Student: The target is the P27 family phage terminase small subunit, with this sequence: MEKKKDEKAYKRDINRMMKQVGTYNKSFEITINTFAKLLYDYQETLAMFEKTGGNVVISHTNKNGSTNIIKNPLYQSIEKMRADIITYARELGLTPAGLKKLNQELQEEKESPLDSILEKLQ

The starting binder is: SLSEPVVKLRVDIADIALEHEFDQFLAENGGLSEKEVRRARRKHDKAAKKYLKNLRKWLRKQVQ

Predicted complex (target, then binder):
């Protein structure tokens, strides 16, 4: 059974990861706290999205009987949280150099959309 | 040393980054048909699975 992290566990793991890569500094403490909360909230929102069917779009029927297709608000939140998570990870030094370097070592093979995507993570 | 929870967090961040890039791809290419979106999703998922598998393997070597 997969164990969910709580907010304090995320904070502990972020601290460990930053110390490992050499980016930890006390001046980041507020950002680290916010990032930990964001990761926890993302985990919970994603779980709720999946629990309620995992539908990117949902139908909504108005009082007059008309049915509209709207984007699922949970999915909208998930998209924004992903963008924010990457922003915080970048600010804390936890993205692109390591990922880009690893991708370069793995890129001796055929071209793929992943290659293009990873270059954008700069 | 890297613990397994830290390895998982690093893999989760990479997974989120890959999904974010696919979100951006769709936003930039709003004229794609459902068939084209499904094809792009399959290609993305295949590449992402390979990348995350290799990243996890590499990170576990660092844990020793």
């Amino acid at each position: 059974m997969e164990k969910k992290k709580d907010e304090k566990a995320y904070k502990r793991d972020i601290n460990r990861m930053m110390k490992q890569v050499g980016t930890y500094n006390k001046s980041f403490e507020i950002t680290i706290n916010t990032f930990a909360k964001l990761l926890y909230d993302y985990q919970e929102t994603l779980a709720m999205f999946e629990k309620t069917g995992g539908n990117v779009v949902i139908s909504h029927t108005n009082k007059n009987g008309s049915t509209n297709i709207i984007k699922n608000p949970l999915y909208q939140s998930i998209e924004k949280m992903r963008a924010d998570i990457i922003t915080y990870a970048r600010e804390l030094g936890l993205t692109p150099a390591g990922l880009k370097k690893l991708n370069q070592e793995l890129q001796e093979e055929k071209e793929s959309p992943l290659d293009s995507i990873l270059e954008k993570l700069q | 040393s890297l613990s397994e929870p830290v390895v998982k967090l690093r893999v989760d961040i990479a997974d989120i980054a890959l999904e974010h890039e696919f979100d951006q791809f769709l936003a930039e290419n709003g004229g794609l048909s459902e068939k084209e979106v499904r094809r792009a999703r399959r290609k993305h998922d295949k590449a992402a699975k390979k990348y995350l598998k290799n990243l996890r393997k590499w990170l576990r070597k660092q844990v020793q």

Tutor: All structures and binding effects here are computed predictions, not measurements.

Student: The first variant is R10→W/I16→L/Y51→L. Binder R10 rests on target M17, I16 sits among target Y42, R82, I85 and I86, and Y51 has no steady partner. Is it predicted to bind more strongly?

Tutor: No, it is predicted to bind more weakly, so the start remains the baseline. The variant has no reliable placement on the target, and no single substitution can be blamed.

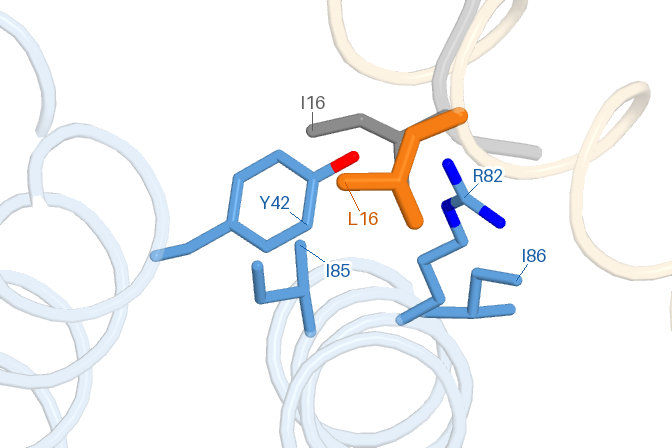
I16→L beside target Y42, R82, I85 and I86, with the old side chain gray, the new one orange and target residues blue. Here and below, any dashes link polar atoms that lie close in one sampled model; the text follows the consensus of the predictions, so the two can differ.

Student: Binder L9 touches target Y10, D13, I14 and M17, while A48 has no regular contact. Before I order L9→H/A48→G, does it hurt binding?

Tutor: Yes, predicted binding suffers, and the binding mode becomes uncertain. Polar histidine may suit that largely hydrophobic patch poorly, or glycine may loosen the binder's second helix.

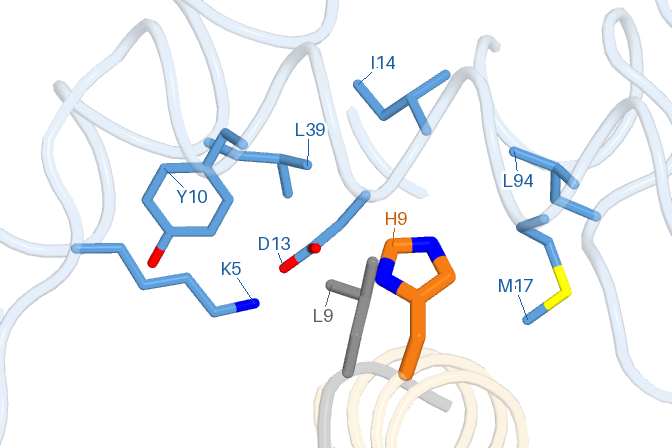
L9→H with target Y10, D13, I14 and M17.

Student: Rank K43→D/N54→Q against the baseline. Both positions lie in the second helix, and neither consistently touches the target.

Tutor: They look equivalent in the predictions, so the baseline stays. The new residues find no lasting partners either, which probably explains the tolerance.

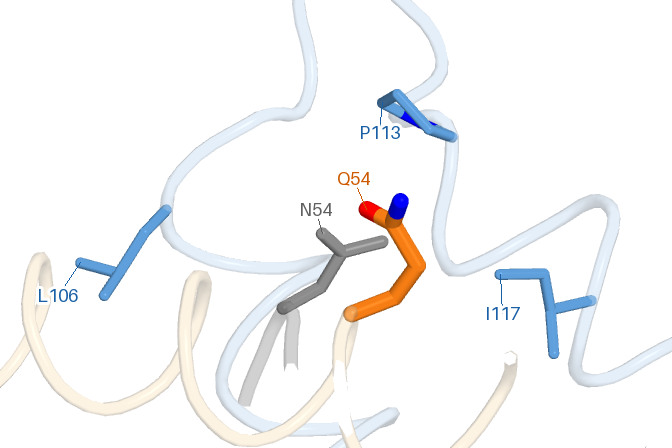
N54→Q with target L106, P113 and I117.

Student: I16→F/L18→D changes the first-helix residue against target Y42, R82, I85 and I86, plus a leucine with no steady contact. Should I expect a boost?

Tutor: No, expect a large decline, with no dependable bound arrangement. Phenylalanine may be too bulky for that site, and aspartate may destabilize the helix.

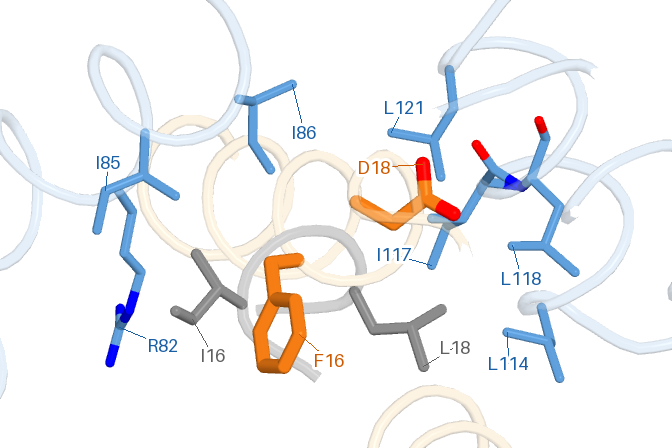
I16→F/L18→D laid onto the baseline's pose, with target R82, I85, I86 and L114.

Student: Binder I13 only grazes target M17, F35, I86 and A89, and L18 has no regular partner. Is binding enhanced by I13→G/L18→A?

Tutor: No, it is predicted to be greatly diminished, and the binder's placement is unclear. Glycine removes a side chain that may fill hydrophobic space and also favors helix fraying, though L18→A could contribute.

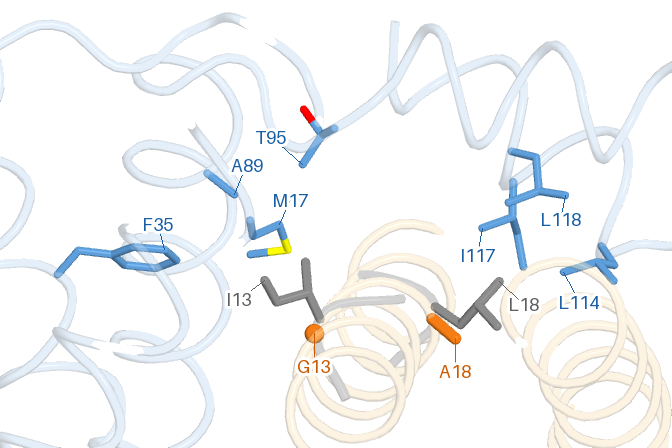
I13→G/L18→A laid onto the baseline's pose, with target M17, F35 and A89.

Student: I16→F/A47→L alters the contact with target Y42, R82, I85 and I86, along with a second-helix alanine that has none. Is it predicted to bind more strongly?

Tutor: No, predicted binding is far weaker, again without a trustworthy pose. Two large losses now share F16, which suggests the ring fits poorly, although neither variant isolates it.

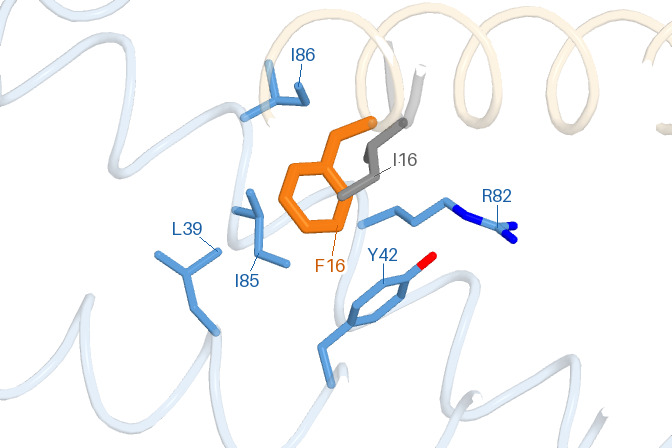
I16→F with target L39, Y42, R82, I85 and I86.

Student: Before I order I16→W/E21→W/K43→Y, does it hurt binding? Of these binder residues, only I16 has steady contacts, around target Y42 and I85.

Tutor: Yes, binding is expected to suffer badly, and no clear binding mode emerges. Tryptophan is larger still than phenylalanine, so crowding at position 16 is plausible, but the other substitutions may matter too.

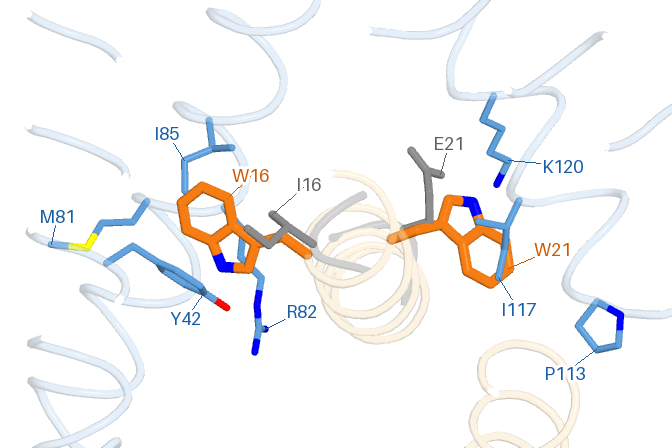
I16→W/E21→W laid onto the baseline's pose, with target Y42, R82, I85 and I117.

Student: Binder P5 makes a backbone hydrogen bond to target K5, and L9 lies against target Y10, D13, I14 and M17. Which binds more strongly, P5→K/L9→I or the baseline?

Tutor: The baseline is predicted to, and the variant's position is unresolved. Isoleucine branches closer to the backbone and may fit less well than leucine, while the new lysine could repel target K5.

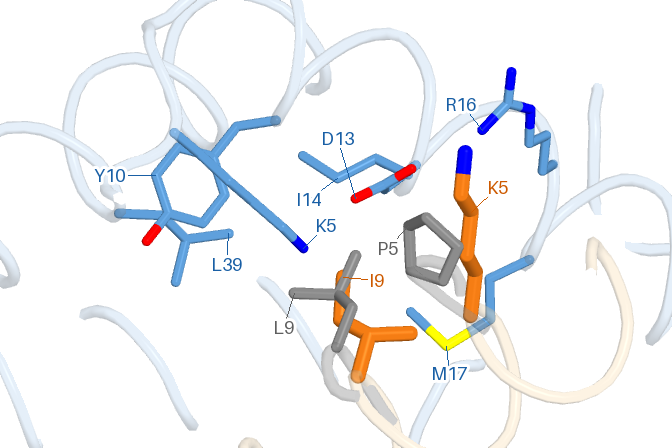
P5→K/L9→I with target K5, Y10, D13, I14 and M17.

Student: Should I expect L2→F/R10→L/Y51→F to boost binding? L2, in the binder's opening loop, touches target Q20, R10 touches target M17, and Y51 has no steady partner.

Tutor: Yes, a boost is predicted, and this becomes the baseline. The binder shifts: F2 meets target V21, L10 keeps the contact with M17, and F51 remains unengaged. Binder V6 also gains packing against target Q20, and D23 against target R82. Hydrophobic side chains plausibly suit M17 and V21, but the credit cannot be divided.

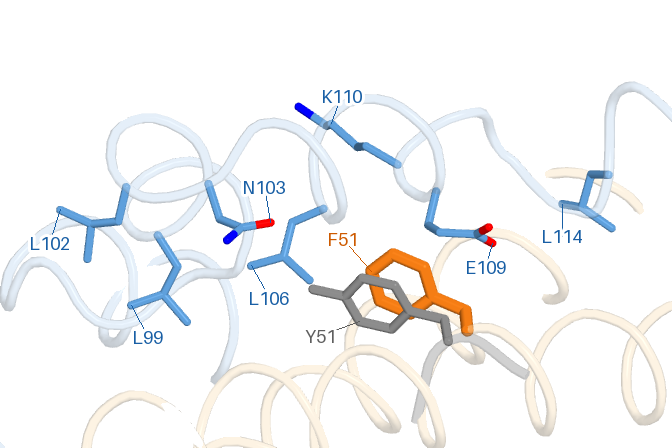
Y51→F with target L99, L102, N103 and L106.

Student: Binder I16 now touches target Y42, R82 and I85, and W58, in the second helix, touches target L106. Is binding enhanced by I16→M/W58→L?

Tutor: No, modelled binding is sharply diminished. M16 keeps the same partners, L58 meets target E105 and L106, and F51 also reaches L106, while D23 loses its packing against target R82. These contacts hardly explain so large a drop; flexible methionine or the smaller leucine may fit less snugly.

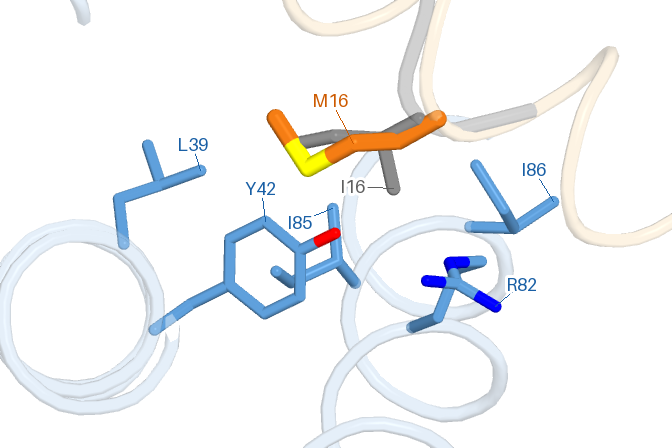
I16→M with target Y42, R82, I85 and I86.

Student: E28→K/K43→R/F51→Y changes three helical binder residues without lasting target contacts. Is it predicted to bind more strongly?

Tutor: No, the prediction is weaker binding. Y51 touches target L106, R43 lies against target K120, and K28 finds no partner. Repulsion between R43 and K120 could contribute, as could the charge reversal at 28.

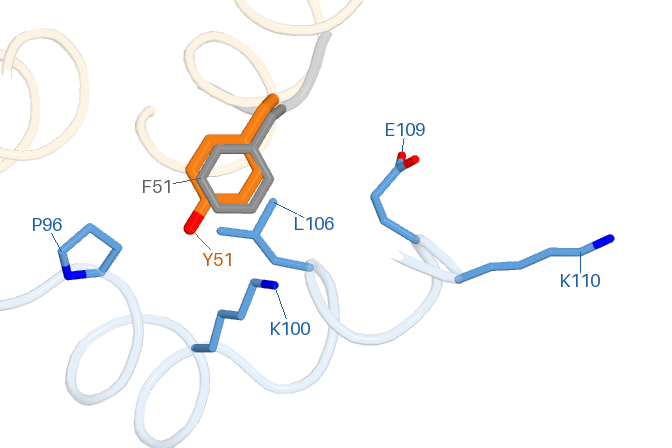
F51→Y with target P96, K100 and L106.

Student: Before I order D12→R/L55→Y, does it hurt binding? There is one substitution in each binder helix, and neither old residue steadily touches the target.

Tutor: No, it is actually predicted to help greatly, and it becomes the baseline. Y55 rests on target P96, and R12 brushes target Y42 and L46. Binder L10 gains target L94, although L9 loses target I14 and D23 loses its hydrogen bond to target Y75. Aromatic rings often stack well on proline, a likely benefit, but R12 may share the credit.

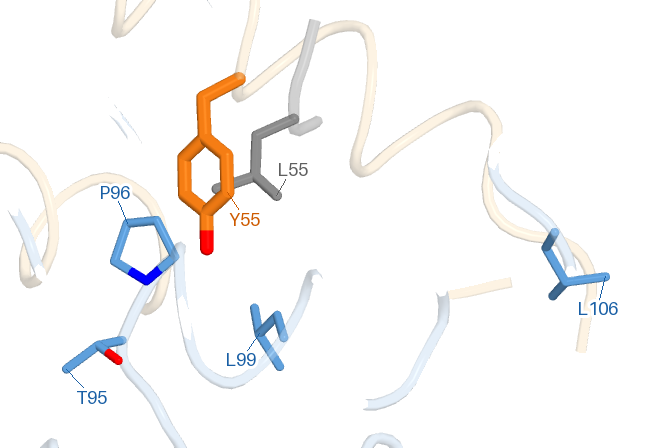
L55→Y with target T95, P96, L99 and L106.

Student: Binder F51 now contacts target P96, I117, L118 and L121, while K43 still has no partner. How does K43→R/F51→Y rank against the baseline?

Tutor: They are computed to be about equal, so the baseline stays. R43 makes no steady contact, Y51 only skims target P96 and K100, and binder Q62 gains a hydrogen bond to target N103. That bond might offset the lost packing.

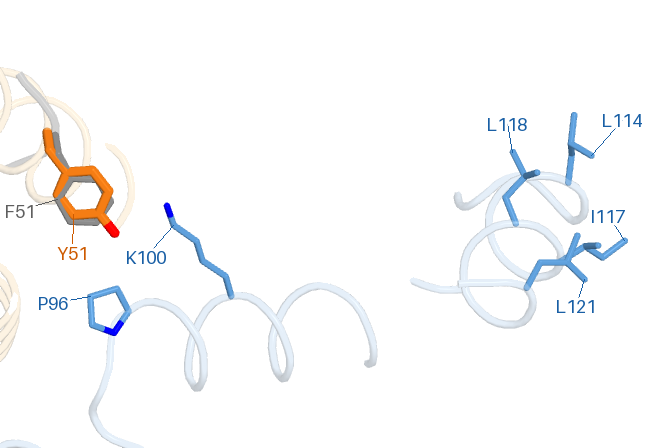
F51→Y with target P96, K100, I117, L118 and L121.

Student: Should I expect a boost from K43→R/V63→P? Neither K43 nor V63, in the binder's closing loop, regularly touches the target.

Tutor: Yes, expect a boost, and both substitutions join the baseline. Neither new residue has a steady contact, though binder Q64 now reaches target Q20. Proline may stiffen the tail in a useful position, but the contacts explain little here.

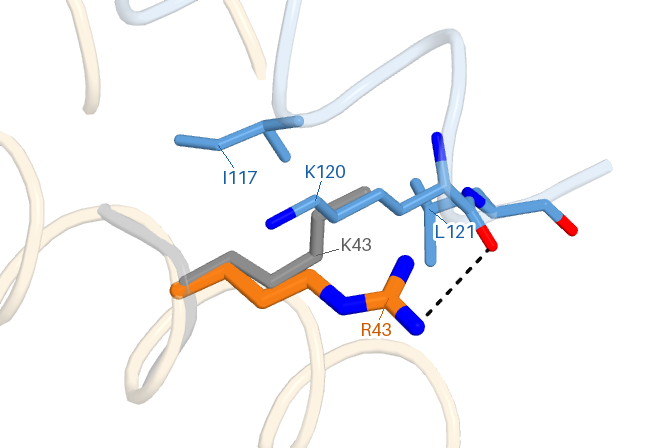
K43→R with the previous binder laid onto the new pose, beside target I117, K120 and L121.

Student: Binder Y55 sits on target P96, and R43 has no partner. Is binding enhanced by R43→K/Y55→L?

Tutor: No, predicted binding is diminished. L55 touches target L99 instead, and K43 stays unengaged. Binder A14 loses target P96, L10 loses target L94, and S3 loses a hydrogen bond to target Q20. This supports the idea that tyrosine helps seat the binder, though position 43 changes too.

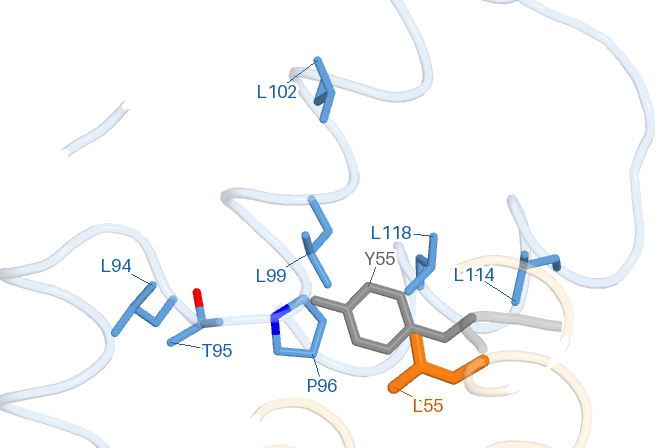
Y55→L with target L94, P96 and L99.

Student: Binder D23 forms a salt bridge with target R82 and lies against the like-charged target E79, while R43 has no steady contact. Is D23→L/R43→Y predicted to bind more strongly?

Tutor: No, it is predicted to bind far more weakly, with no reliable placement. Leucine cannot pair with R82, and that loss probably outweighs any relief from repulsion by E79. A cost from Y43 is also possible.

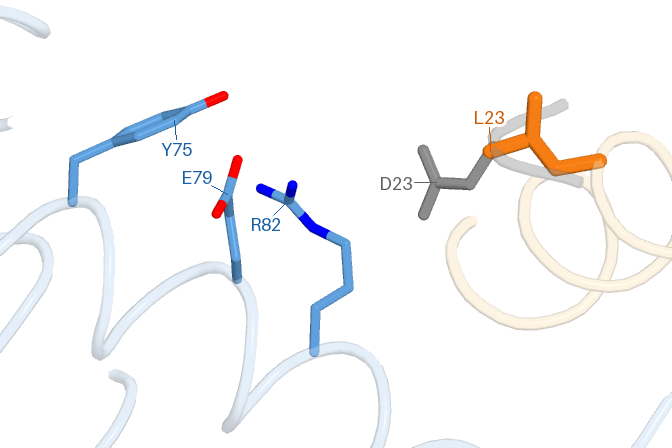
D23→L with target Y75, E79 and R82.

Student: Before I order E21→S/D23→E, does it hurt binding? Binder E21 has no regular contact, and D23 has that bridge to target R82, beside E79.

Tutor: Yes, modelled binding suffers heavily. E23 hydrogen bonds to target Y75 and stays against E79, but the salt bridge disappears. S21 has no partner, and binder S3 loses a hydrogen bond to target Q20. Glutamate's extra length may misplace the charge, although E21→S could also contribute.

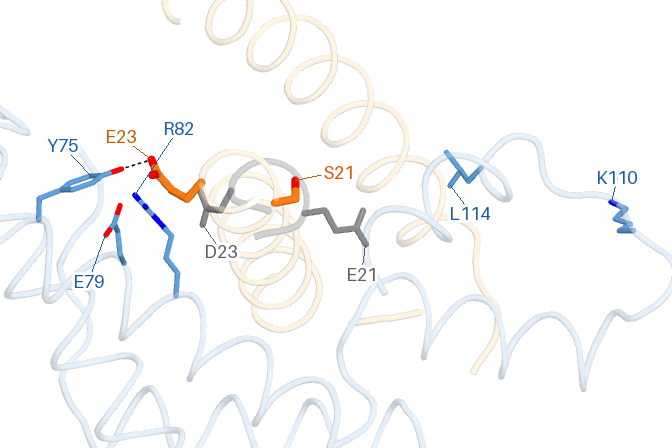
E21→S/D23→E with target Y75, E79 and R82.

Student: Binder L10 touches target M17 and L94, and L59 just grazes target L99. Which binds more strongly, L10→I/L59→I or the baseline?

Tutor: Neither; the predictions look equivalent, and the baseline stays. I10 touches target M17 and L99, and I59 still grazes L99. Binder L9 gains target I14 and I13 gains target L94, while S3 and V6 lose their hold on target Q20. The gains and losses may cancel.

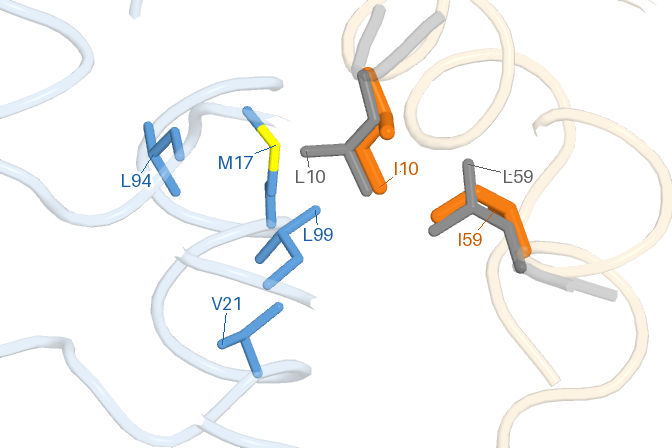
L10→I/L59→I with target M17, V21, L94 and L99.

Student: Which design is best overall?

Tutor: The one carrying L2→F/R10→L/D12→R/K43→R/Y51→F/L55→Y/V63→P. It is predicted to bind far better than the start, with a confidently modelled interface. Its sequence is: SFSEPVVKLLVRIADIALEHEFDQFLAENGGLSEKEVRRARRRHDKAAKKFLKNYRKWLRKQPQ

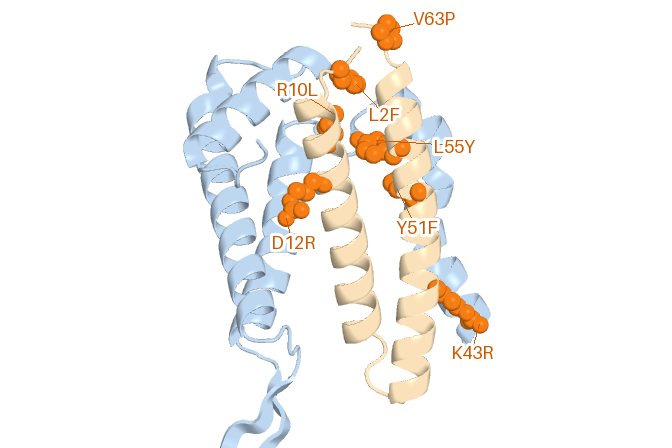
The whole final complex, with the target pale blue, the binder pale orange and side chains that differ from the start as orange spheres.

Student: What does this target want from a binder?

Tutor: The predictions favor a hydrophobic face on the first helix. Binder V6, L9, L10 and I13 gather around target M17, with isoleucine apparently tolerated at 10, while I16 fits among target Y42, R82, I85 and I86. Further along, they favor a short acidic side chain, D23, paired with target R82. Binder F2 and S3 cover the area around target Q20 and V21. On the second helix, aromatic F51 and Y55 meet target P96, and W58 meets target L99.

They disfavor variants that replace I16, even with other hydrophobic residues, put histidine or isoleucine at 9, put glycine at 13, trade the rings at 55 or 58 for leucine, or lose the salt bridge at 23. Every variant combines substitutions, so these preferences are inferences, best supported at positions 16 and 23.